Engineer: The target is the HPr family phosphocarrier protein from Entomospira: MVHEKVTIIDPIGLHARPTSILVNEAKKYESKMTIRYGEKEASLVAMLKVLALAVAEGAEVEISAEGSDEEDALKGVIAVMKSNNLI

The starting binder is a nanobody, numbered sequentially along its chain: QVQLVESGGGLVQAGGSLRLSCAASGFTSRINEMGWYRQAPGKEREFVAAISVRRGSTYYADSVKGRFTISRDNAKNTVYLQMNSLKPEDTAVYYCAVAARVPGDPLGSIVYWGQGTQVTVSS

Structure prediction before any mutation:
Amino acid sequence: MVHEKVTIIDPIGLHARPTSILVNEAKKYESKMTIRYGEKEASLVAMLKVLALAVAEGAEVEISAEGSDEEDALKGVIAVMKSNNLI
Amino acid sequence: QVQLVESGGGLVQAGGSLRLSCAASGFTSRINEMGWYRQAPGKEREFVAAISVRRGSTYYADSVKGRFTISRDNAKNTVYLQMNSLKPEDTAVYYCAVAARVPGDPLGSIVYWGQGTQVTVSS
């Protein structure tokens, strides 16, 4: 399992559009990916559950990947977050 | 015009069961995921369950896992929530939620909300 902590800089947080971007990227990988915010967590392929985390601007979250392509999965999702100014 | 029509709410004794339905119509773009949230008096709206339309994968809040089952009619855009072993803490307004693509936005989705159906579980 690999993981990385990031801080959300989107002014509205992980609302519907940024969440869909994350979810679409996570679906490309075999690995199981999760996002953790405090005591809450959600699969990164479950858009409605990710939205329910209510991640706001400035929130620290942990992205995790576990599986055969876990390093590529984590790198891919982090790259998408950076290129879309989510982090 | 998009419509989400919930049904199946009501009053039930603790330990009982209810089945909620949500029929989705009027969508001109692909529906990706359907699900349920709930909101109890004085609390924030919380996630209950979701199902991926194409993949069929299901997701649950920890508080309902093992008691609630989400499913979808493969012939129409209707999602169901089978609620078993109901507890008084399940009392809430249950909202249907649908995640669909934004027309003209290849990267974006939007969430549509139903008006809600009341579920009351008495002890």

Analyst: All structures and binding effects discussed here are computed, not measured.

Engineer: The first round is A50L, in CDR2, where alanine rests against the target's L48. Is the variant predicted to bind less well than the starting design, our baseline?

Analyst: Yes, far weaker binding is predicted. The variant has no reliable modelled pose, so its contacts are unknown. Alanine probably leaves room for the target's L48 that a leucine would take away.

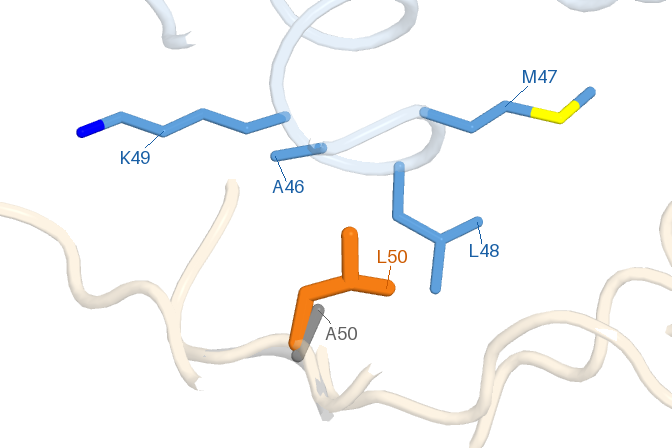
A50L overlaid on the baseline's pose near target A46, M47, L48 and K49, with the old side chain gray, the new one orange and the target's residues blue. Only one of the repeated predictions is pictured each time, with dashes for its possible hydrogen bonds; a bond that most other predictions lack is treated as absent in the text.

Engineer: Y59, also in CDR2, lies against the target's S43, V45 and A46. Can I order Y59F without worrying about losing binding?

Analyst: Yes, predicted binding holds steady. Phenylalanine touches the same residues, which suggests that the hydroxyl adds little. With no gain, the baseline keeps tyrosine.

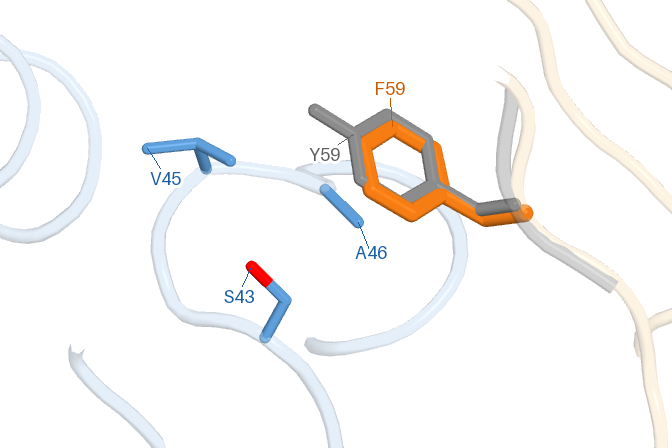
Y59F beside target S43, V45 and A46.

Engineer: A97, at the base of CDR3, also touches the target's L48. Does A97Y weaken the interaction?

Analyst: Yes, the predicted interaction is much weaker, and no convincing complex emerges. The bulky ring likely crowds the space that receives the target's L48. Alanine stays.

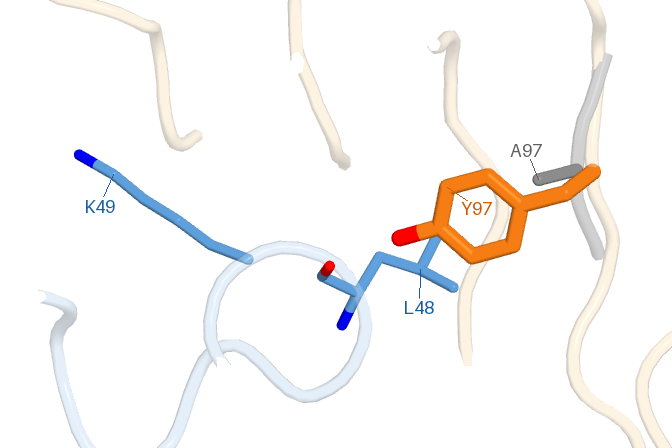
A97Y overlaid on the baseline's pose near target L48 and K49.

Engineer: I110, in CDR3, has no consistent contact with the target. Does I110D hurt binding?

Analyst: No, it is predicted to help, and it joins the baseline. The aspartate only grazes the target's A16, so direct contacts do not explain the gain. A negative charge may suit the neighborhood of the target's R17, though no salt bridge to it appears in this variant.

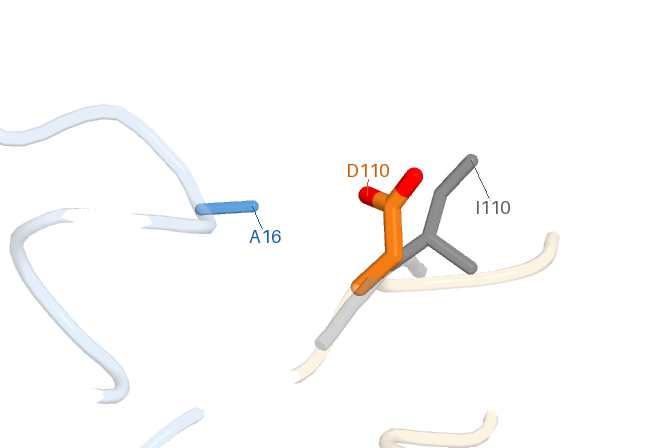
I110D beside target A16.

Engineer: S52, in CDR2, makes no lasting contact with the target either. Is S52D deleterious to binding?

Analyst: No, it is computed to be advantageous. The aspartate forms a salt bridge with K27 on a target helix. The binder's R55 also comes close to that lysine, but the new attraction apparently outweighs any repulsion between the positive charges. The baseline becomes S52D+I110D.

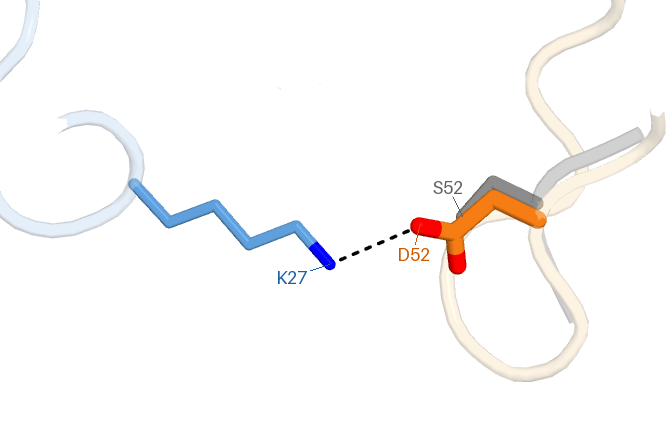
S52D beside target K27.

Engineer: Back to A97, which sits against the target's L48. Would one expect A97R to bind less well than the baseline?

Analyst: Yes, a large loss is expected, with no dependable pose. Arginine and tyrosine differ in chemistry but are both much larger than alanine, so lack of room is the simplest inference. Alanine remains.

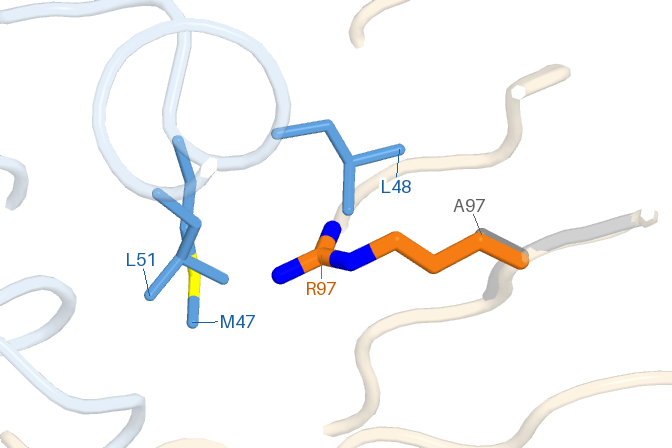
A97R overlaid on the baseline's pose near target M47, L48 and L51.

Engineer: In the current baseline, Y59 contacts the target's S43 and A46. Can I order Y59F here without losing binding?

Analyst: Yes, modelled binding is about the same. Phenylalanine keeps those contacts and also reaches the target's V45, without a discernible benefit. The baseline is unchanged.

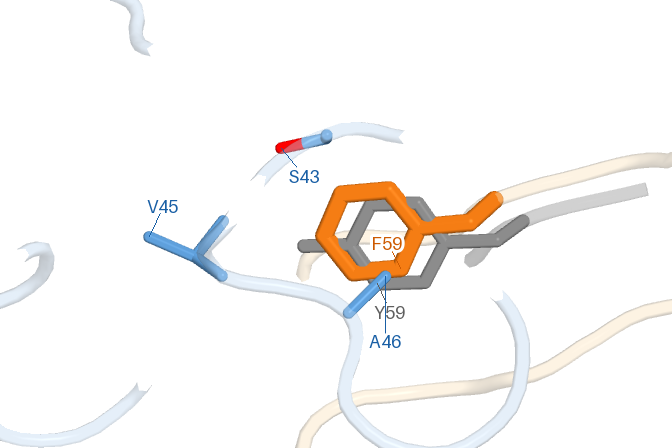
Y59F with target S43, V45 and A46.

Engineer: V111, in CDR3, presses against the target's L48. Does V111E weaken the interaction?

Analyst: Yes, severely in the prediction, which gives no trustworthy binding arrangement. Glutamate would put a charge against a hydrophobic side chain, probably giving up water without finding a partner. We keep valine.

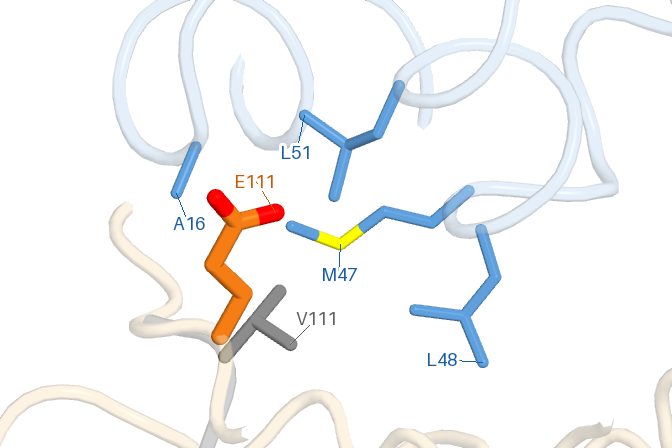
V111E near target A16, M47, L48 and L51.

Engineer: L107, in CDR3, hydrogen-bonds through its backbone to the target's N24. Does L107W hurt binding?

Analyst: Yes, predicted binding suffers, so leucine stays. The backbone bond survives, and the contacts offer no clear cause. The large indole may be harder for the loop to accommodate.

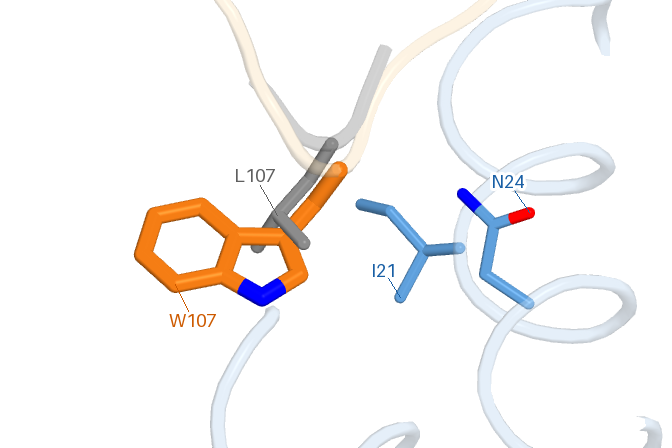
L107W beside target I21 and N24.

Engineer: D105, in CDR3, forms a salt bridge with the target's R17. Is D105K deleterious?

Analyst: Yes, it is predicted to be deleterious. The bridge is gone, and lysine places a positive charge near that arginine. Trading attraction for repulsion likely explains the loss, and the baseline retains aspartate.

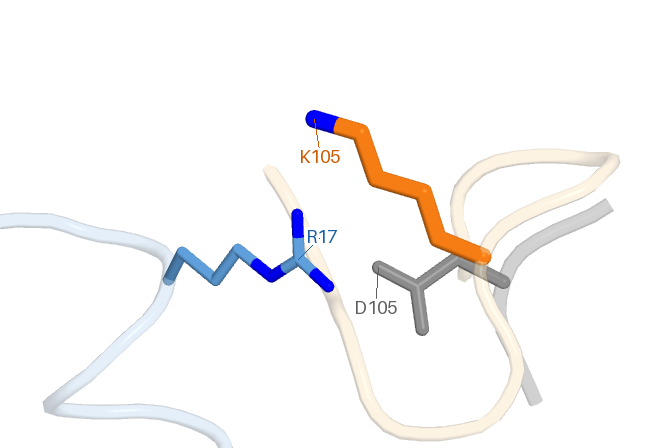
D105K beside target R17.

Engineer: D110 just brushes the target's A16. Is the reversion D110I predicted to bind less well than the baseline?

Analyst: Yes, weaker binding is predicted. Isoleucine again finds no stable contact with the target. The preference for aspartate thus holds with S52D present, although the contacts still do not account for it. D110 stays.

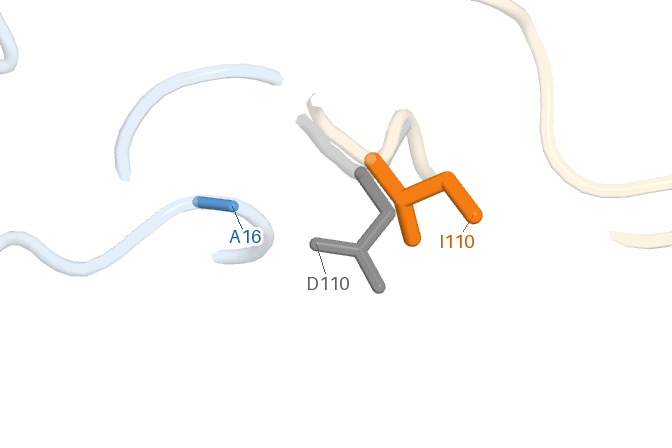
D110I beside target A16.

Engineer: S109, in CDR3, makes a backbone hydrogen bond to the target's S20 and touches its M47. Can I order S109R without worrying about losing binding?

Analyst: Yes, binding should hold steady by the prediction. Arginine preserves those contacts, adds hydrogen bonds to the target's S20 and N24, and packs against S20. It also brings a positive charge near the target's K27, while the binder's R55 is no longer close to that lysine. Gains and costs may cancel, and the baseline keeps serine.

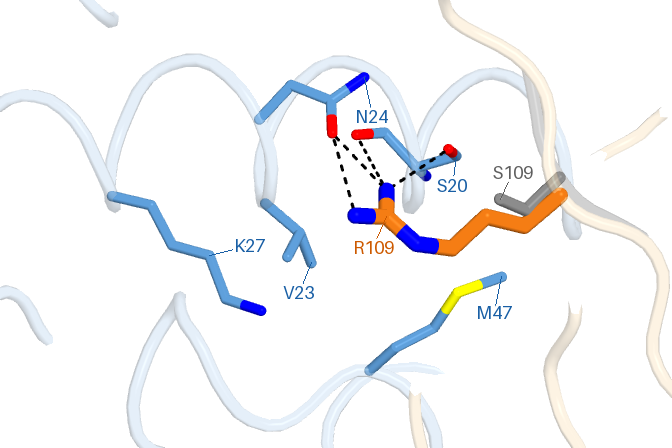
S109R among target S20, V23, N24, K27 and M47.

Engineer: D52 holds the salt bridge to the target's K27. Does D52Q weaken the interaction?

Analyst: Yes, the modelled interaction weakens. Glutamine hydrogen-bonds to the backbone of the target's V45, but the salt bridge disappears, as does the bond from the binder's Y60 backbone to the target's K49. Easing the binder's R55 away from the target's K27 does not compensate. Since serine and glutamine both trail aspartate, the negative charge probably matters, and it stays.

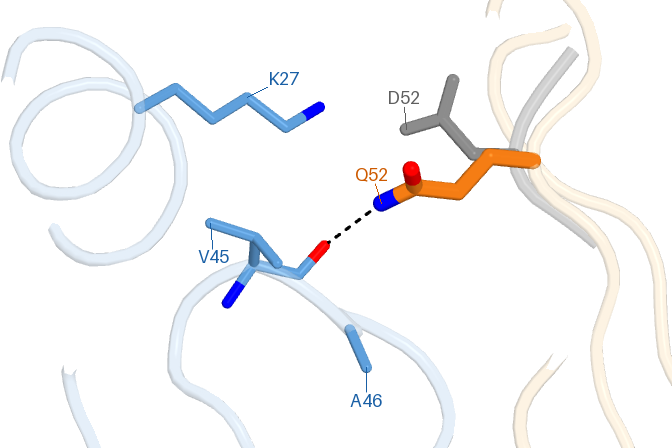
D52Q near target K27, V45 and A46.

Engineer: Returning to S109, with its backbone bond to the target's S20 and its contact with the target's M47, does S109H hurt binding?

Analyst: Yes, it is computed to hurt. Histidine keeps both interactions and adds packing on the target's S20, so the contacts leave the loss unexplained. Size alone is an unlikely cause, since arginine is tolerated, but a rigid ring may fit less easily than a flexible chain. Serine remains.

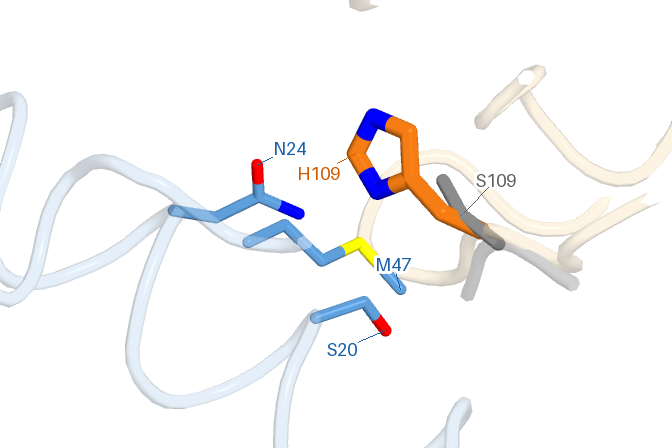
S109H beside target S20, N24 and M47.

Engineer: Y59 rests on the target's S43 and A46. Is Y59L deleterious?

Analyst: Yes, strongly so in the prediction, and tyrosine stays. Leucine leaves those residues and touches the target's K49 instead. The binder's V111 gains contact with the target's M47 while its E33 loses that contact, and the binder's D52 and R55 both part from the target's K27, breaking the salt bridge. Given that phenylalanine is tolerated, a flat aromatic ring here probably helps seat the whole binder.

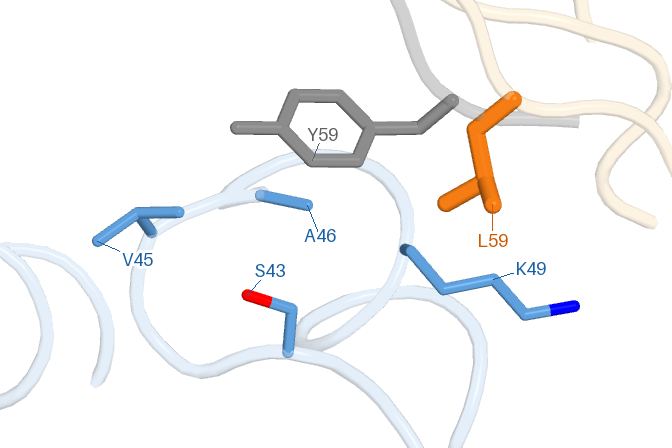
Y59L near target S43, V45, A46 and K49.

Engineer: G108, in CDR3, makes only glancing contact with the target's R17 and S20. Would one expect G108L to bind less well than the baseline?

Analyst: No, one would expect better binding. Leucine packs against the target's I21 and R17, plausibly covering nonpolar helix surface that glycine leaves bare. The salt bridge to the target's R17 also passes from the binder's D105 to its D110, so some of the gain may come from that rearrangement. The baseline becomes S52D+G108L+I110D.

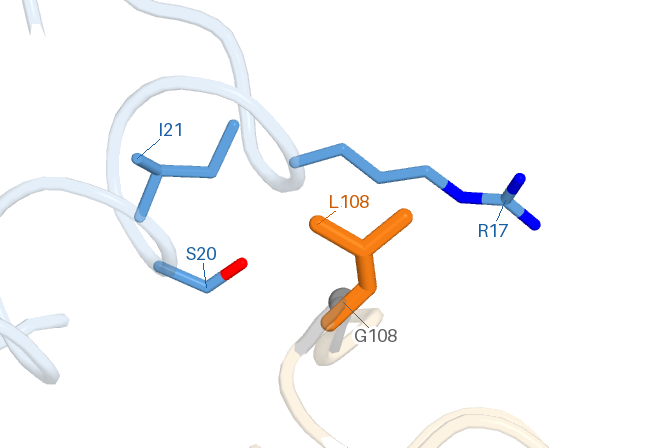
G108L beside target R17, S20 and I21.

Engineer: In this baseline, Y59 still touches the target's S43 and A46. Can I order Y59F on top of it without losing binding?

Analyst: Yes, predicted binding is essentially unchanged. The ring again adds contact with the target's V45, and the binder's R55 is no longer near the target's K27. The hydroxyl seems dispensable in each background, but removing it earns nothing, so tyrosine stays.

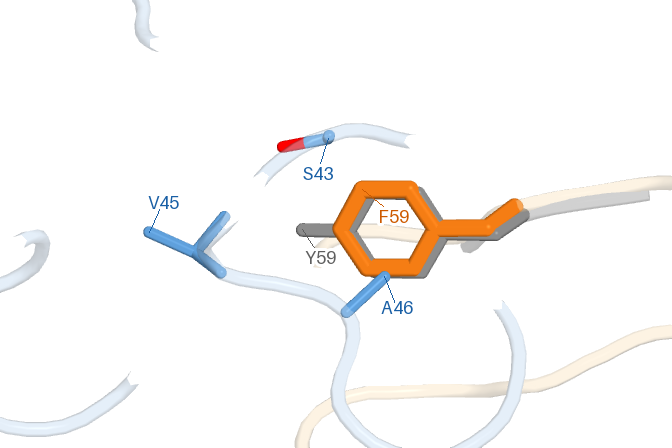
Y59F next to target S43, V45 and A46.

Engineer: A97 still packs against the target's L48. Does A97R weaken the interaction in this background?

Analyst: Yes, the computed loss is large, and again no credible pose is found. The mutations elsewhere apparently create no room for a long, charged side chain here. The baseline keeps alanine.

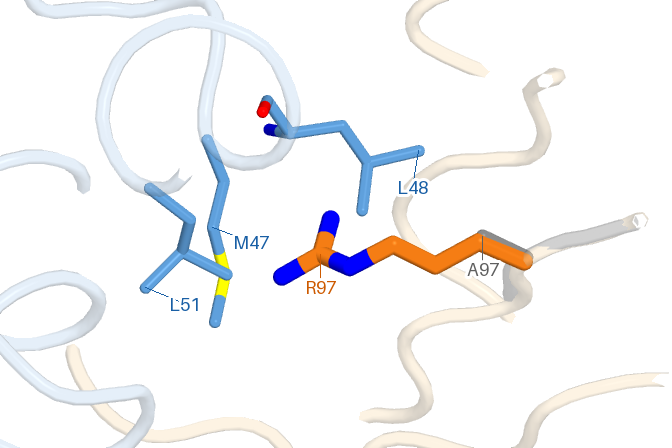
A97R superimposed on the baseline's pose beside target M47, L48 and L51.

Engineer: L108 lies against the target's R17 and I21. Does L108A hurt binding?

Analyst: Yes, it hurts predicted binding, so leucine stays. Alanine still touches the target's R17 but no longer reaches its I21, and the salt bridge returns from the binder's D110 to its D105. Both glycine and alanine trail leucine, which suggests that the benefit needs a side chain long enough to reach the target's I21.

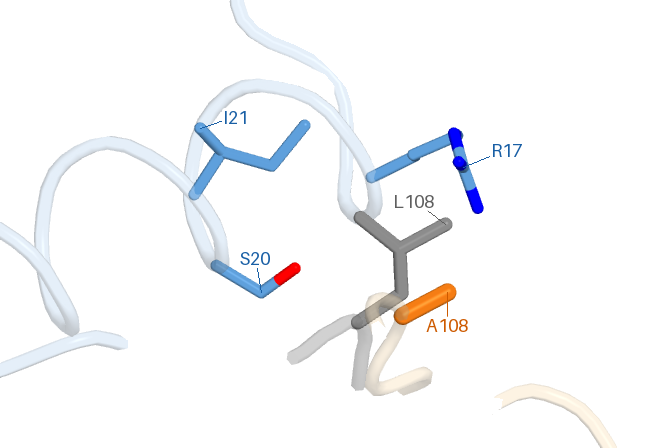
L108A beside target R17, S20 and I21.

Engineer: Which design is best overall?

Analyst: S52D+G108L+I110D, which is predicted to bind far better than the starting design, though confidence in its modelled interface is only moderate. Its sequence is: QVQLVESGGGLVQAGGSLRLSCAASGFTSRINEMGWYRQAPGKEREFVAAIDVRRGSTYYADSVKGRFTISRDNAKNTVYLQMNSLKPEDTAVYYCAVAARVPGDPLLSDVYWGQGTQVTVSS

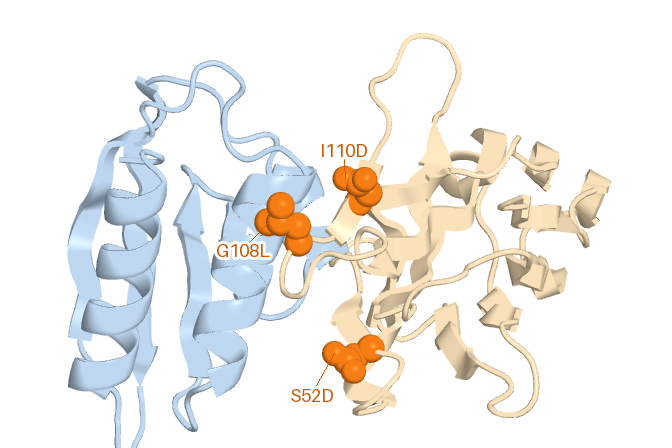
The whole final complex, with the target pale blue, the binder pale orange and the side chains that differ from the start as orange spheres.

Engineer: So what does this target want from a binder?

Analyst: The predictions favor a snug, largely nonpolar seat for the target's L48, formed by the binder's Y37, F47, A50, A97 and V111. The binder's E33 and Y37 also hydrogen-bond to the target's backbone there, though neither they nor F47 are varied in these rounds. Small side chains are favored at binder positions 50 and 97, and a hydrophobic one at 111. Next to that seat, binder position 59 needs an aromatic ring against the target's S43 and A46, with tyrosine and phenylalanine serving about equally.

Around this core, the predictions favor acidic residues facing the target's positive charges: the binder's D52 for K27, and its D105 and D110 near R17. They also favor leucine at binder position 108 to cover the target's I21. The binder's L107 and S109 hold the target's N24 and S20 through backbone hydrogen bonds, and larger side chains at those positions bring no predicted gain, even when they add contacts.

The mutations to avoid most, by these predictions, are added bulk at binder positions 50 and 97, an acidic residue at 111, and leucine in place of the ring at 59. Smaller predicted penalties come from tryptophan at 107, histidine at 109, shortening 108, removing the negative charge at 52 or 110, and pointing a lysine at the target's R17.